A tryptophan on a loop, the only one in the chain, marked this site on the transferrin binding protein-like solute binding protein from Neisseria. Most of the surrounding site was beta sheet. The starting design was a 65-residue minibinder.

Target sequence: MTGEQKSYDFVLGDITPTSGSHAVPTSGTATYSGLSLISNIGGGAWSQGTSRFDVDFGRKTINGIVSTSPYTLNLSGNIDGASFNGDKDGISMKGNFYGPNAAELGGVFKGSAIEGDITNFTGSFGAKKQ

Starting binder: GLLIFHLNLKNDENPVDIVRAIVLDGDSDEIKVAEIDLKKKEITGYEPSEEKKEKIIEKVREALQ

A model of the two together, with the target as the first chain:
């Protein structure tokens, strides 16, 4: 089993605190925009794309779209403290809010099978509050 | 800002001394290709702050486990 490539994504940043004057909000909504990376598992190829997220801090929901030509991937999950995670339509994601007052968010995702295609992929995203 | 790392590892090298990475810098929205030398604790192709350099190397070592 030599010669096969492995891909590994991670995000580095200062996780938003869960208490205090700069903590993750507990009410209201926000939109985030940024970038994404996606690659097929086992290959060396990767693509850069965009990301957009709608966050509802009161309901503790996060819904986003990662777009790279020609694909659009929907991500959905729930907030737990400064973190979030979810699993929707065969795509799992997890991540954190970063910076004061959830100024940014970032995370990783992976999945298989995109609407009639059988594809193993991994990826990551990073976005700033608008 | 955030830093997003995409590591591409070949499983046939042992020990792994140098890791190649795609780095997405959230402050500049630029993508850079970096080499991370785990033995010398050096990063080329991307110039992190001194504080972030140690964190990056530690995260890469965790990924190799």
């Amino acid at each position: 089993m030599t010669g096969e490539q492995k891909s590994y994504d991670f995000v580095l940043g200062d996780i938003t605190p869960t208490s205090g004057s700069h903590a993750v909000p507990t009410s209201g909504t926000a939109t985030y925009s940024g970038l994404s990376l996606i690659s097929n598992i086992g290959g060396g190829a990767w693509s850069q794309g965009t990301s957009r997220f709608d966050v509802d801090f009161g309901r503790k929901t996060i819904n986003g779209i990662v777009s790279t030509s020609p694909y659009t991937l929907n991500l959905s999950g729930n907030i737990d403290g400064a973190s979030f995670n979810g699993d929707k339509d065969g795509i799992s994601m997890k991540g954190n809010f970063y910076g004061p007052n959830a100024a940014e968010l970032g995370g990783v995702f992976k999945g298989s099978a995109i609407e009639g295609d059988i594809t193993n992929f991994t990826g990551s995203f990073g976005a700033k509050k608008q | 800002g955030l830093l997003i790392f995409h590591l591409n590892l070949k499983n046939d090298e042992n020990p792994v001394d140098i890791v190649r990475a795609i780095v997405l810098d959230g402050d500049s929205d630029e993508i850079k290709v970096a080499e991370i030398d785990l033995k010398k604790k050096e990063i080329t192709g991307y110039e992190p702050s001194e504080e972030k350099k140690e964190k990056i190397i530690e995260k890469v070592r965790e990924a190799l486990q």

All structures and outcomes here were computed, so statements about binding reflect modelled interface quality with no experiment behind them.

The binder's first strand paired with the target's backbone at E4, K6, Y8, F10 and L12. Its second and third strands lay against target L35, L37, W46 and Q48, while its helix covered target Y8, F10 and L12. Each variant was built on the current lead, initially the starting design, and compared with it. Replacements always refer to the binder.

## Variant 1: L2K and I31N

Introducing L2K and I31N lowered predicted binding. The lysine formed a salt bridge with target E104 and kept touching Y98, but lost the leucine's contact with V11. The asparagine left target W46 and Q48 for L35, and the binder shifted. Losing hydrophobic packing may have outweighed the new charge pairing, though neither replacement was tested alone.

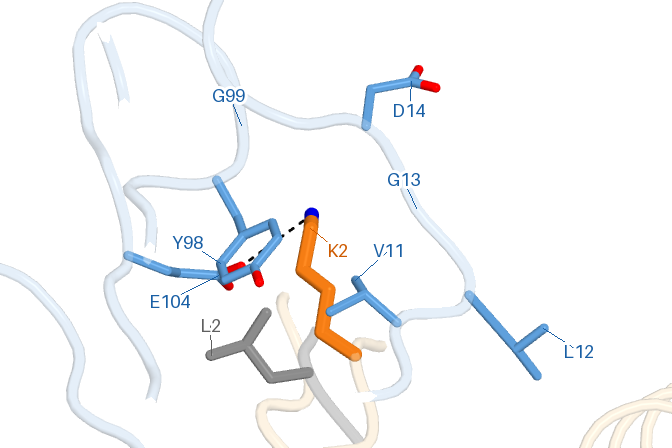
L2K near target V11, Y98 and E104, with the old side chain in gray, the new one in orange and target residues in blue. Dashes in these pictures mark polar contacts in a single prediction; the text counts only contacts that most of the models share.

## Variant 2: V60F

With V60F present, modelled binding appeared diminished. Like the valine, this helix phenylalanine rested on target F10, but the binder moved, and its I4, H6 and L7 lost packing against target F125, D9 and F10, respectively. The ring was probably too bulky for that space.

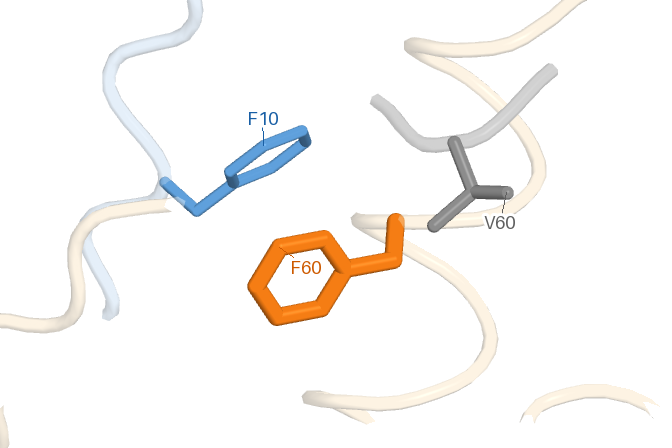
V60F beside target F10.

## Variant 3: L7Y

The L7Y variant was expected to bind about as tightly as the current lead, which stayed in place. The leucine had paired with target Y8 through its backbone and packed against Y8 and F10. The tyrosine lay against target K6 instead, in a shifted arrangement that also broke binder F5's backbone bond to target F10. New contacts with target V11, L35 and W46 may have compensated.

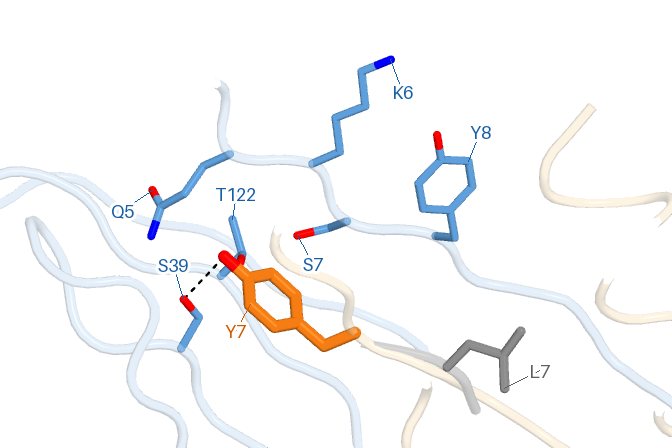
L7Y with target K6, S7 and Y8, the old binder overlaid on the new pose.

## Variant 4: L7V and D29N

In a word, the prediction for L7V with D29N was neutral, and neither was kept. The shorter valine held the backbone bond to target Y8 but stopped packing against Y8 and F10. The asparagine touched target L35 as the aspartate had. Leucine at binder position 7 therefore seemed dispensable.

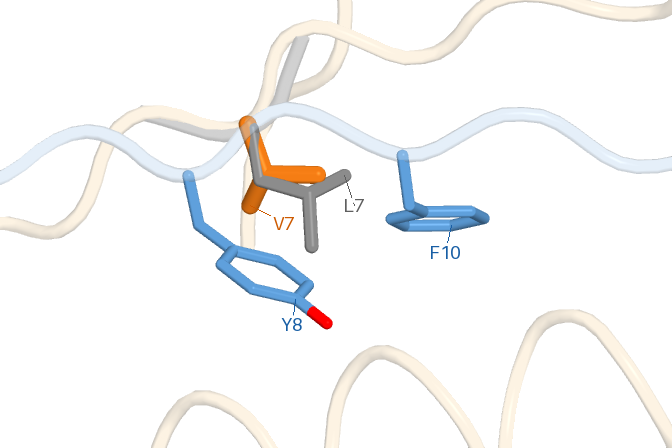
L7V next to target Y8 and F10.

## Variant 5: L3F

Introducing L3F reduced computed binding. Both residues made the same backbone hydrogen bond to target L12, and the ring added no packing of its own. Elsewhere, small gains and losses were mixed, so the contacts did not explain the drop.

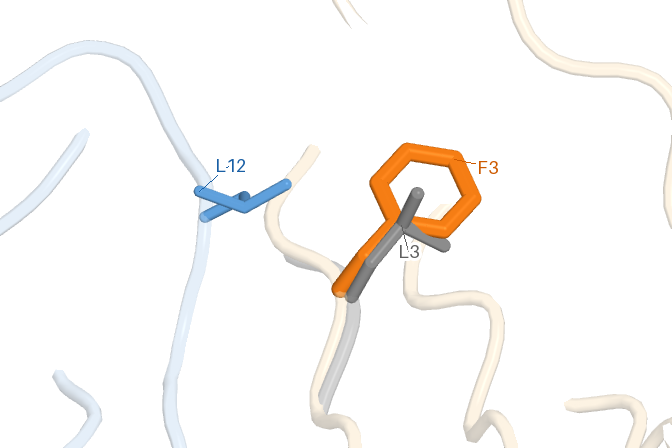
L3F alongside target L12.

## Variant 6: H6Q and L24N

In the presence of H6Q and L24N, predicted binding looked weaker. The binder shifted, and the glutamine left the histidine's partner, target D9, to hydrogen-bond with target S39, S124 and the T122 backbone. The asparagine abandoned target L35 and L37 for E104 and K128. These polar bonds apparently did not make up for uncovering a hydrophobic patch.

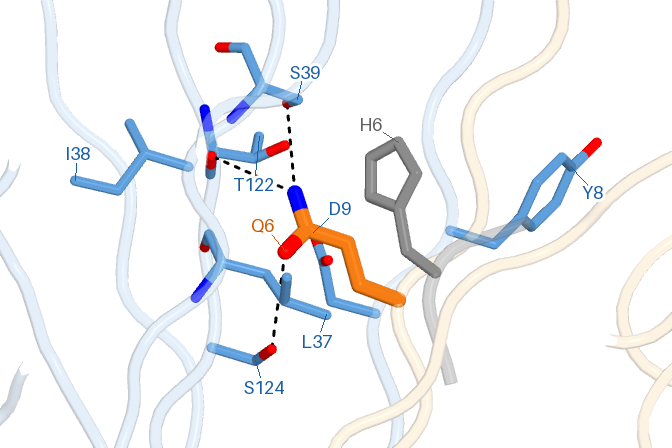
H6Q among target D9, L37, S39, T122 and S124.

## Variant 7: L24H

One would have expected the L24H variant to bind more weakly than the current lead. The leucine had covered target L35 and L37, whereas the histidine reached only L35. Binder K55 also came away from target L12. A small, polar ring was plausibly a poor cover for those leucines.

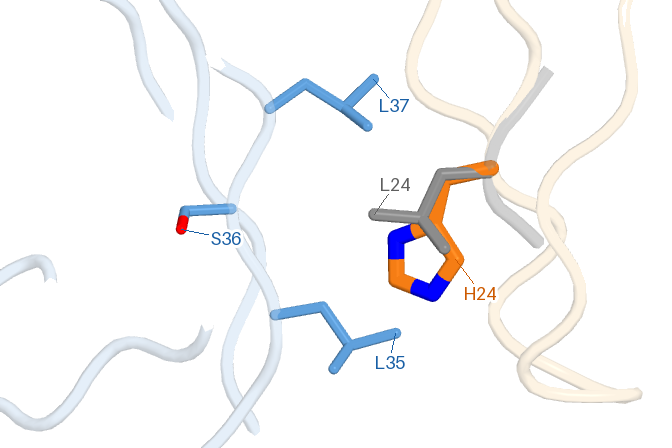
L24H facing target L35, S36 and L37.

## Variant 8: D12S

The computed verdict on D12S was neutral, so the aspartate stayed. It had rested against target G3, while the serine found no lasting partner. That peripheral loop contact seemed to be worth little.

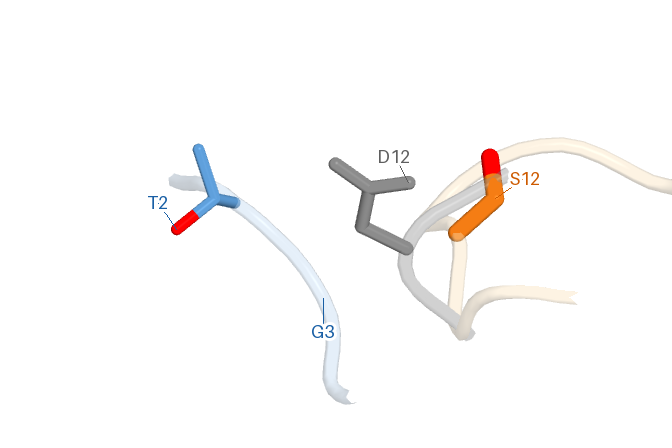
D12S near target T2 and G3.

## Variant 9: I4A

Introducing I4A left predicted binding intact, and the current lead was unchanged. The isoleucine had packed against target F125, which the alanine only grazed. The binder resettled, with its G1 backbone bonding to target E104, its L2 reaching target L105 and its F5 reaching target L12, perhaps offsetting the loss.

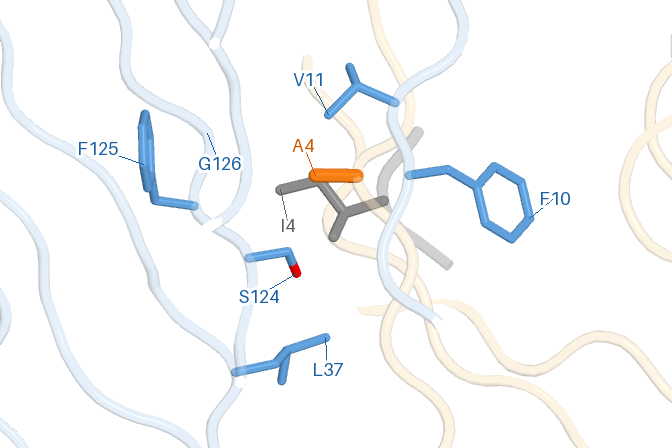
I4A with target F10, V11, L37 and F125.

## Variant 10: H6Q and L24Y

With H6Q and L24Y, modelled binding appeared enhanced, and this became the current lead. The glutamine preserved the histidine's hydrogen bond to target D9 and also packed against L37. The tyrosine covered target L35, though no longer L37. An unfavorable approach between binder D27 and target E104 also disappeared.

Variant 6 differed only in having asparagine at position 24, so tyrosine was the better partner for Q6, probably because it offered a broad hydrophobic face. Neither replacement's own share of the gain was isolated.

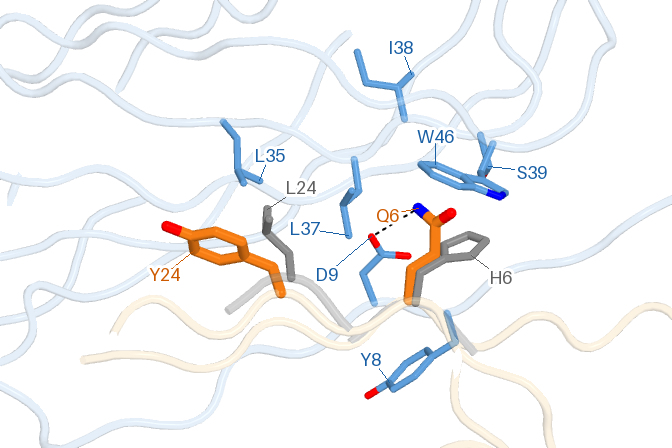
H6Q and L24Y with target D9, L35, L37 and W46.

## Variant 11: N11L

The N11L variant was expected to bind more tightly, and it took over as the current lead. In the preceding lead, the asparagine had no stable hold on the target. The leucine restored the backbone bond to target E4 and packed against E4 and K6. Their side chains have nonpolar stems, and leaning on these likely steadied the end of the strand pairing.

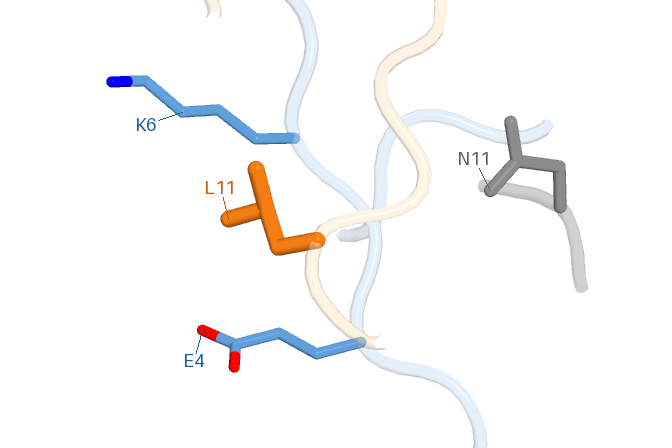
N11L beside target E4 and K6, with the old binder superimposed on the new pose.

## Variant 12: G26W

Summed up briefly, the prediction for G26W was far worse. The glycine's backbone had hydrogen-bonded to target K128, but with tryptophan the binder could not be placed reliably at all. Any explanation was therefore tentative: the loop may have needed glycine's small size or its backbone freedom.

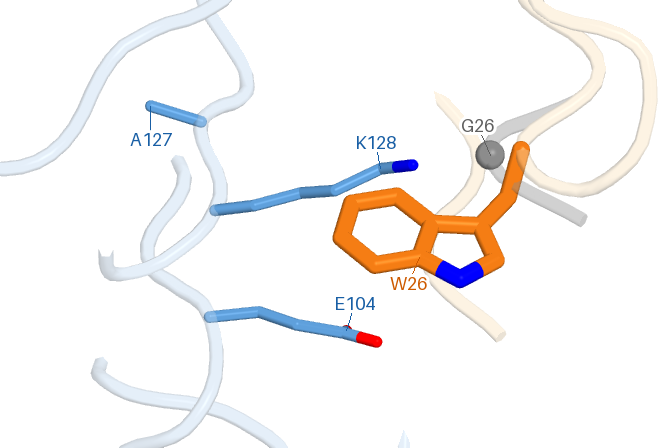
G26W near target E104, A127 and K128.

## Variant 13: Q6L

Introducing Q6L sharply lowered predicted binding. The leucine still packed against target L37 and reached W46, but gave up the glutamine's hydrogen bond and packing with D9. Leaving that carboxylate without its polar partner was the likely cost.

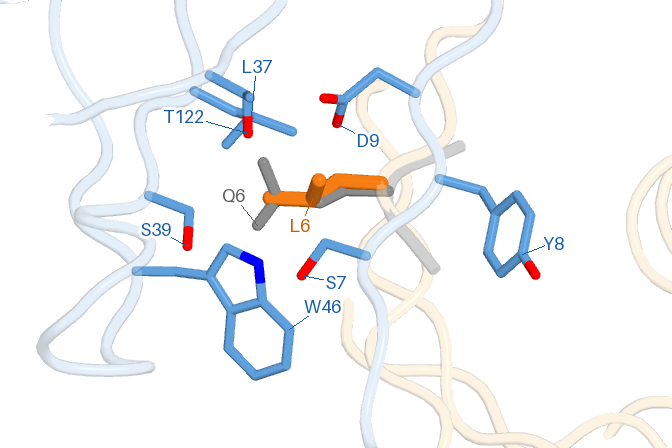
Q6L among target D9, L37 and W46.

## Variant 14: G1K and D12N

In the presence of G1K and D12N, computed binding appeared reduced. The glycine had only brushed target E104, while the lysine put positive charge near target K128, and binder G26 lost its bond to that residue. Position 12 barely met the target before or after. Repulsion from the lysine seemed the likelier cause, although it was not tested separately.

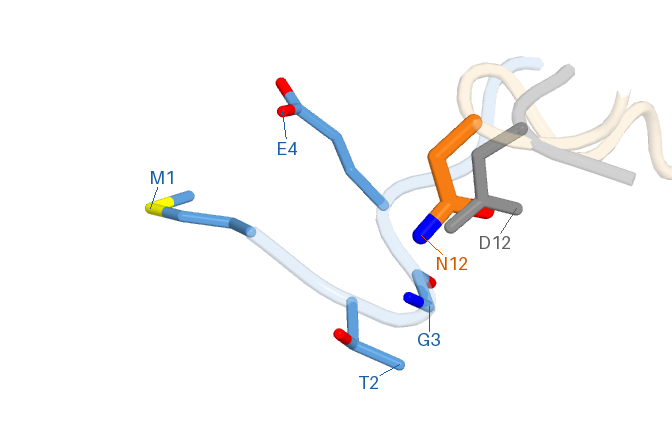
D12N near target M1, T2, G3 and E4.

## Variant 15: L3E and L9E

One would have expected far weaker binding from L3E with L9E. The leucines had made backbone bonds to target L12 and K6, respectively, and binder L9 had also packed against target K6 and Y8. Both glutamates hardly touched the target, and the binder shifted. Charges near both ends of the strand probably disrupted its pairing.

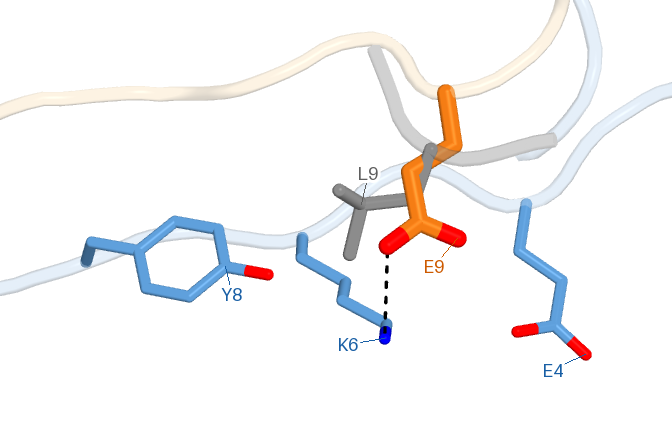
L9E with target E4, K6 and Y8.

## Variant 16: N8S and G26E

The modelled result for N8S with G26E was far worse. The serine, like the asparagine, made only glancing contact. The glutamate lay against target K128, but lost the glycine's backbone bond to it and sat close to the like-charged target E104. That pointed to position 26, without ruling out a contribution from N8S.

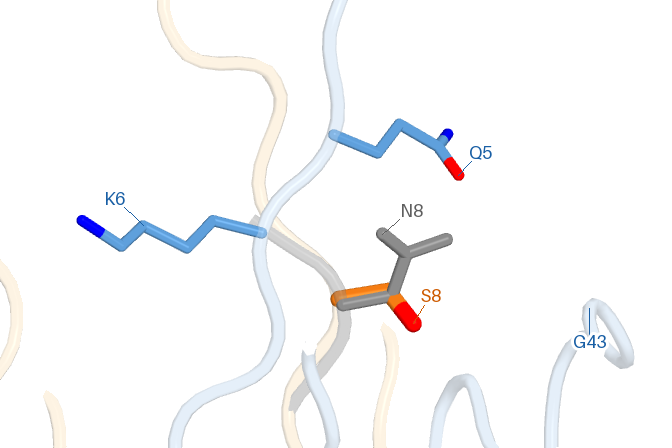
N8S near target Q5, K6 and G43.

## Variant 17: L2I and N8F

Introducing L2I and N8F raised predicted binding, and both were carried into the current lead. The isoleucine kept the leucine's contacts with target V11 and Y98 while dropping E104 and G126. Where the asparagine had scarcely touched anything, the phenylalanine packed against target S7 and W46. Binder I31 also reached target L35. The new aromatic contact was a plausible source of the gain, but the replacements were only tested together.

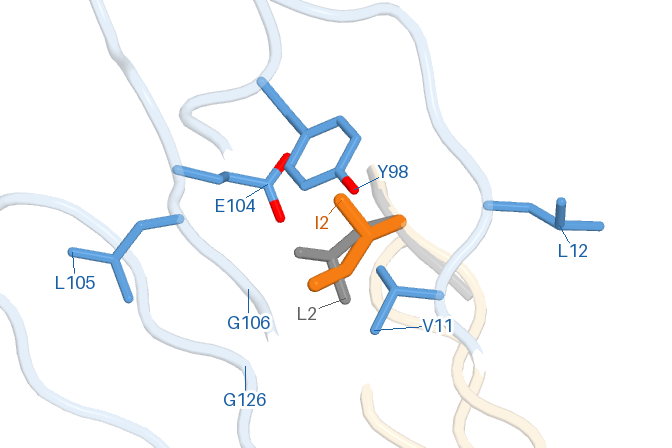
L2I with target V11, Y98, E104 and G126.

## Variant 18: F5I and G26T

With F5I and G26T present, computed binding appeared greatly diminished. The phenylalanine had paired with and packed against target F10, whereas the isoleucine moved to target V11, L37 and S124. The threonine traded the glycine's backbone bond to target K128 for contacts with E104 and K128. Binder I4 took over L3's pairing with target L12, suggesting that the strand had slipped out of register. Either replacement could have been responsible.

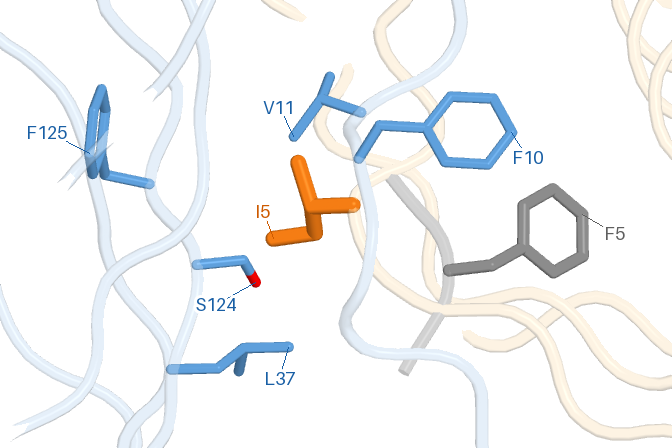
F5I among target F10, V11, L37 and S124.

## Variant 19: I4A and F5I

The variant with I4A and F5I was expected to bind far more weakly than the current lead. The alanine lost the packing against target V11 and F125. The new isoleucine kept the phenylalanine's backbone bond and packing with target F10, but binder V60 lost touch with F10. I4A had been tolerated on the starting design, so suspicion fell on F5I, or on shrinking two neighboring side chains at once.

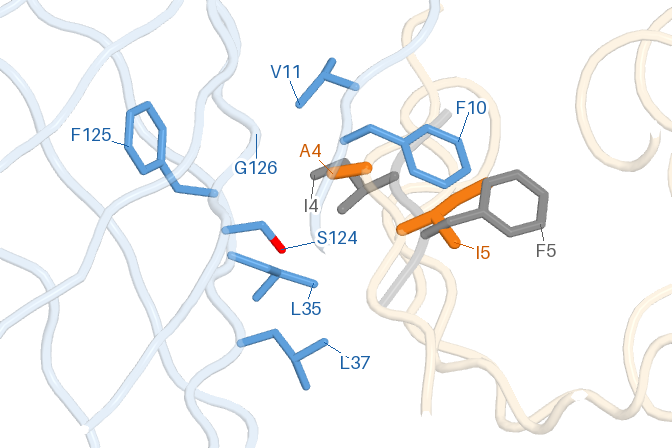
I4A and F5I with target F10, V11 and F125.

## The best design and the target's preferences

The best design overall was variant 17, carrying L2I, H6Q, N8F, N11L and L24Y. It was predicted to bind far better than the starting design, with a confidently modelled interface.

Final binder: GILIFQLFLKLDENPVDIVRAIVYDGDSDEIKVAEIDLKKKEITGYEPSEEKKEKIIEKVREALQ

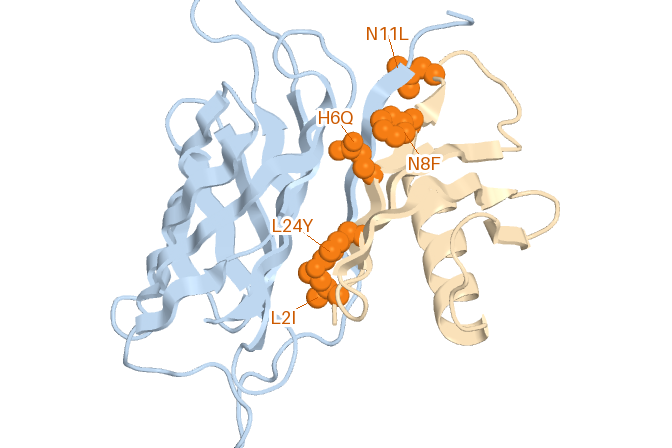
The whole final complex, with the target in pale blue, the binder in pale orange and side chains that differ from the start as orange spheres.

The predictions favored a binder strand held in register along the target's E4 to L12 stretch, through backbone bonds from binder positions 3, 5, 7, 9 and 11. Around it they favored mostly hydrophobic side chains: an aliphatic residue at 2 against target V11 and Y98, leucine at 3, phenylalanine at 5 and a compact valine at 60 against target F10, and leucine at 11 against target E4 and K6. The best design also had phenylalanine at 8 on target W46 and tyrosine at 24 on target L35, each gained alongside another replacement.

Two binder positions called for something else. The models preferred a hydrogen-bonding side chain such as glutamine at 6, facing target D9, and glycine at 26, whose backbone met target K128. Positions 7 and 12 were more forgiving, as was 4 when changed alone.

The changes to avoid, on these predictions, were glutamates in the pairing strand, like charges beside target E104 or K128, extra bulk at binder positions 3 and 60, small polar residues at 24, leucine at 6, and any side chain at 26.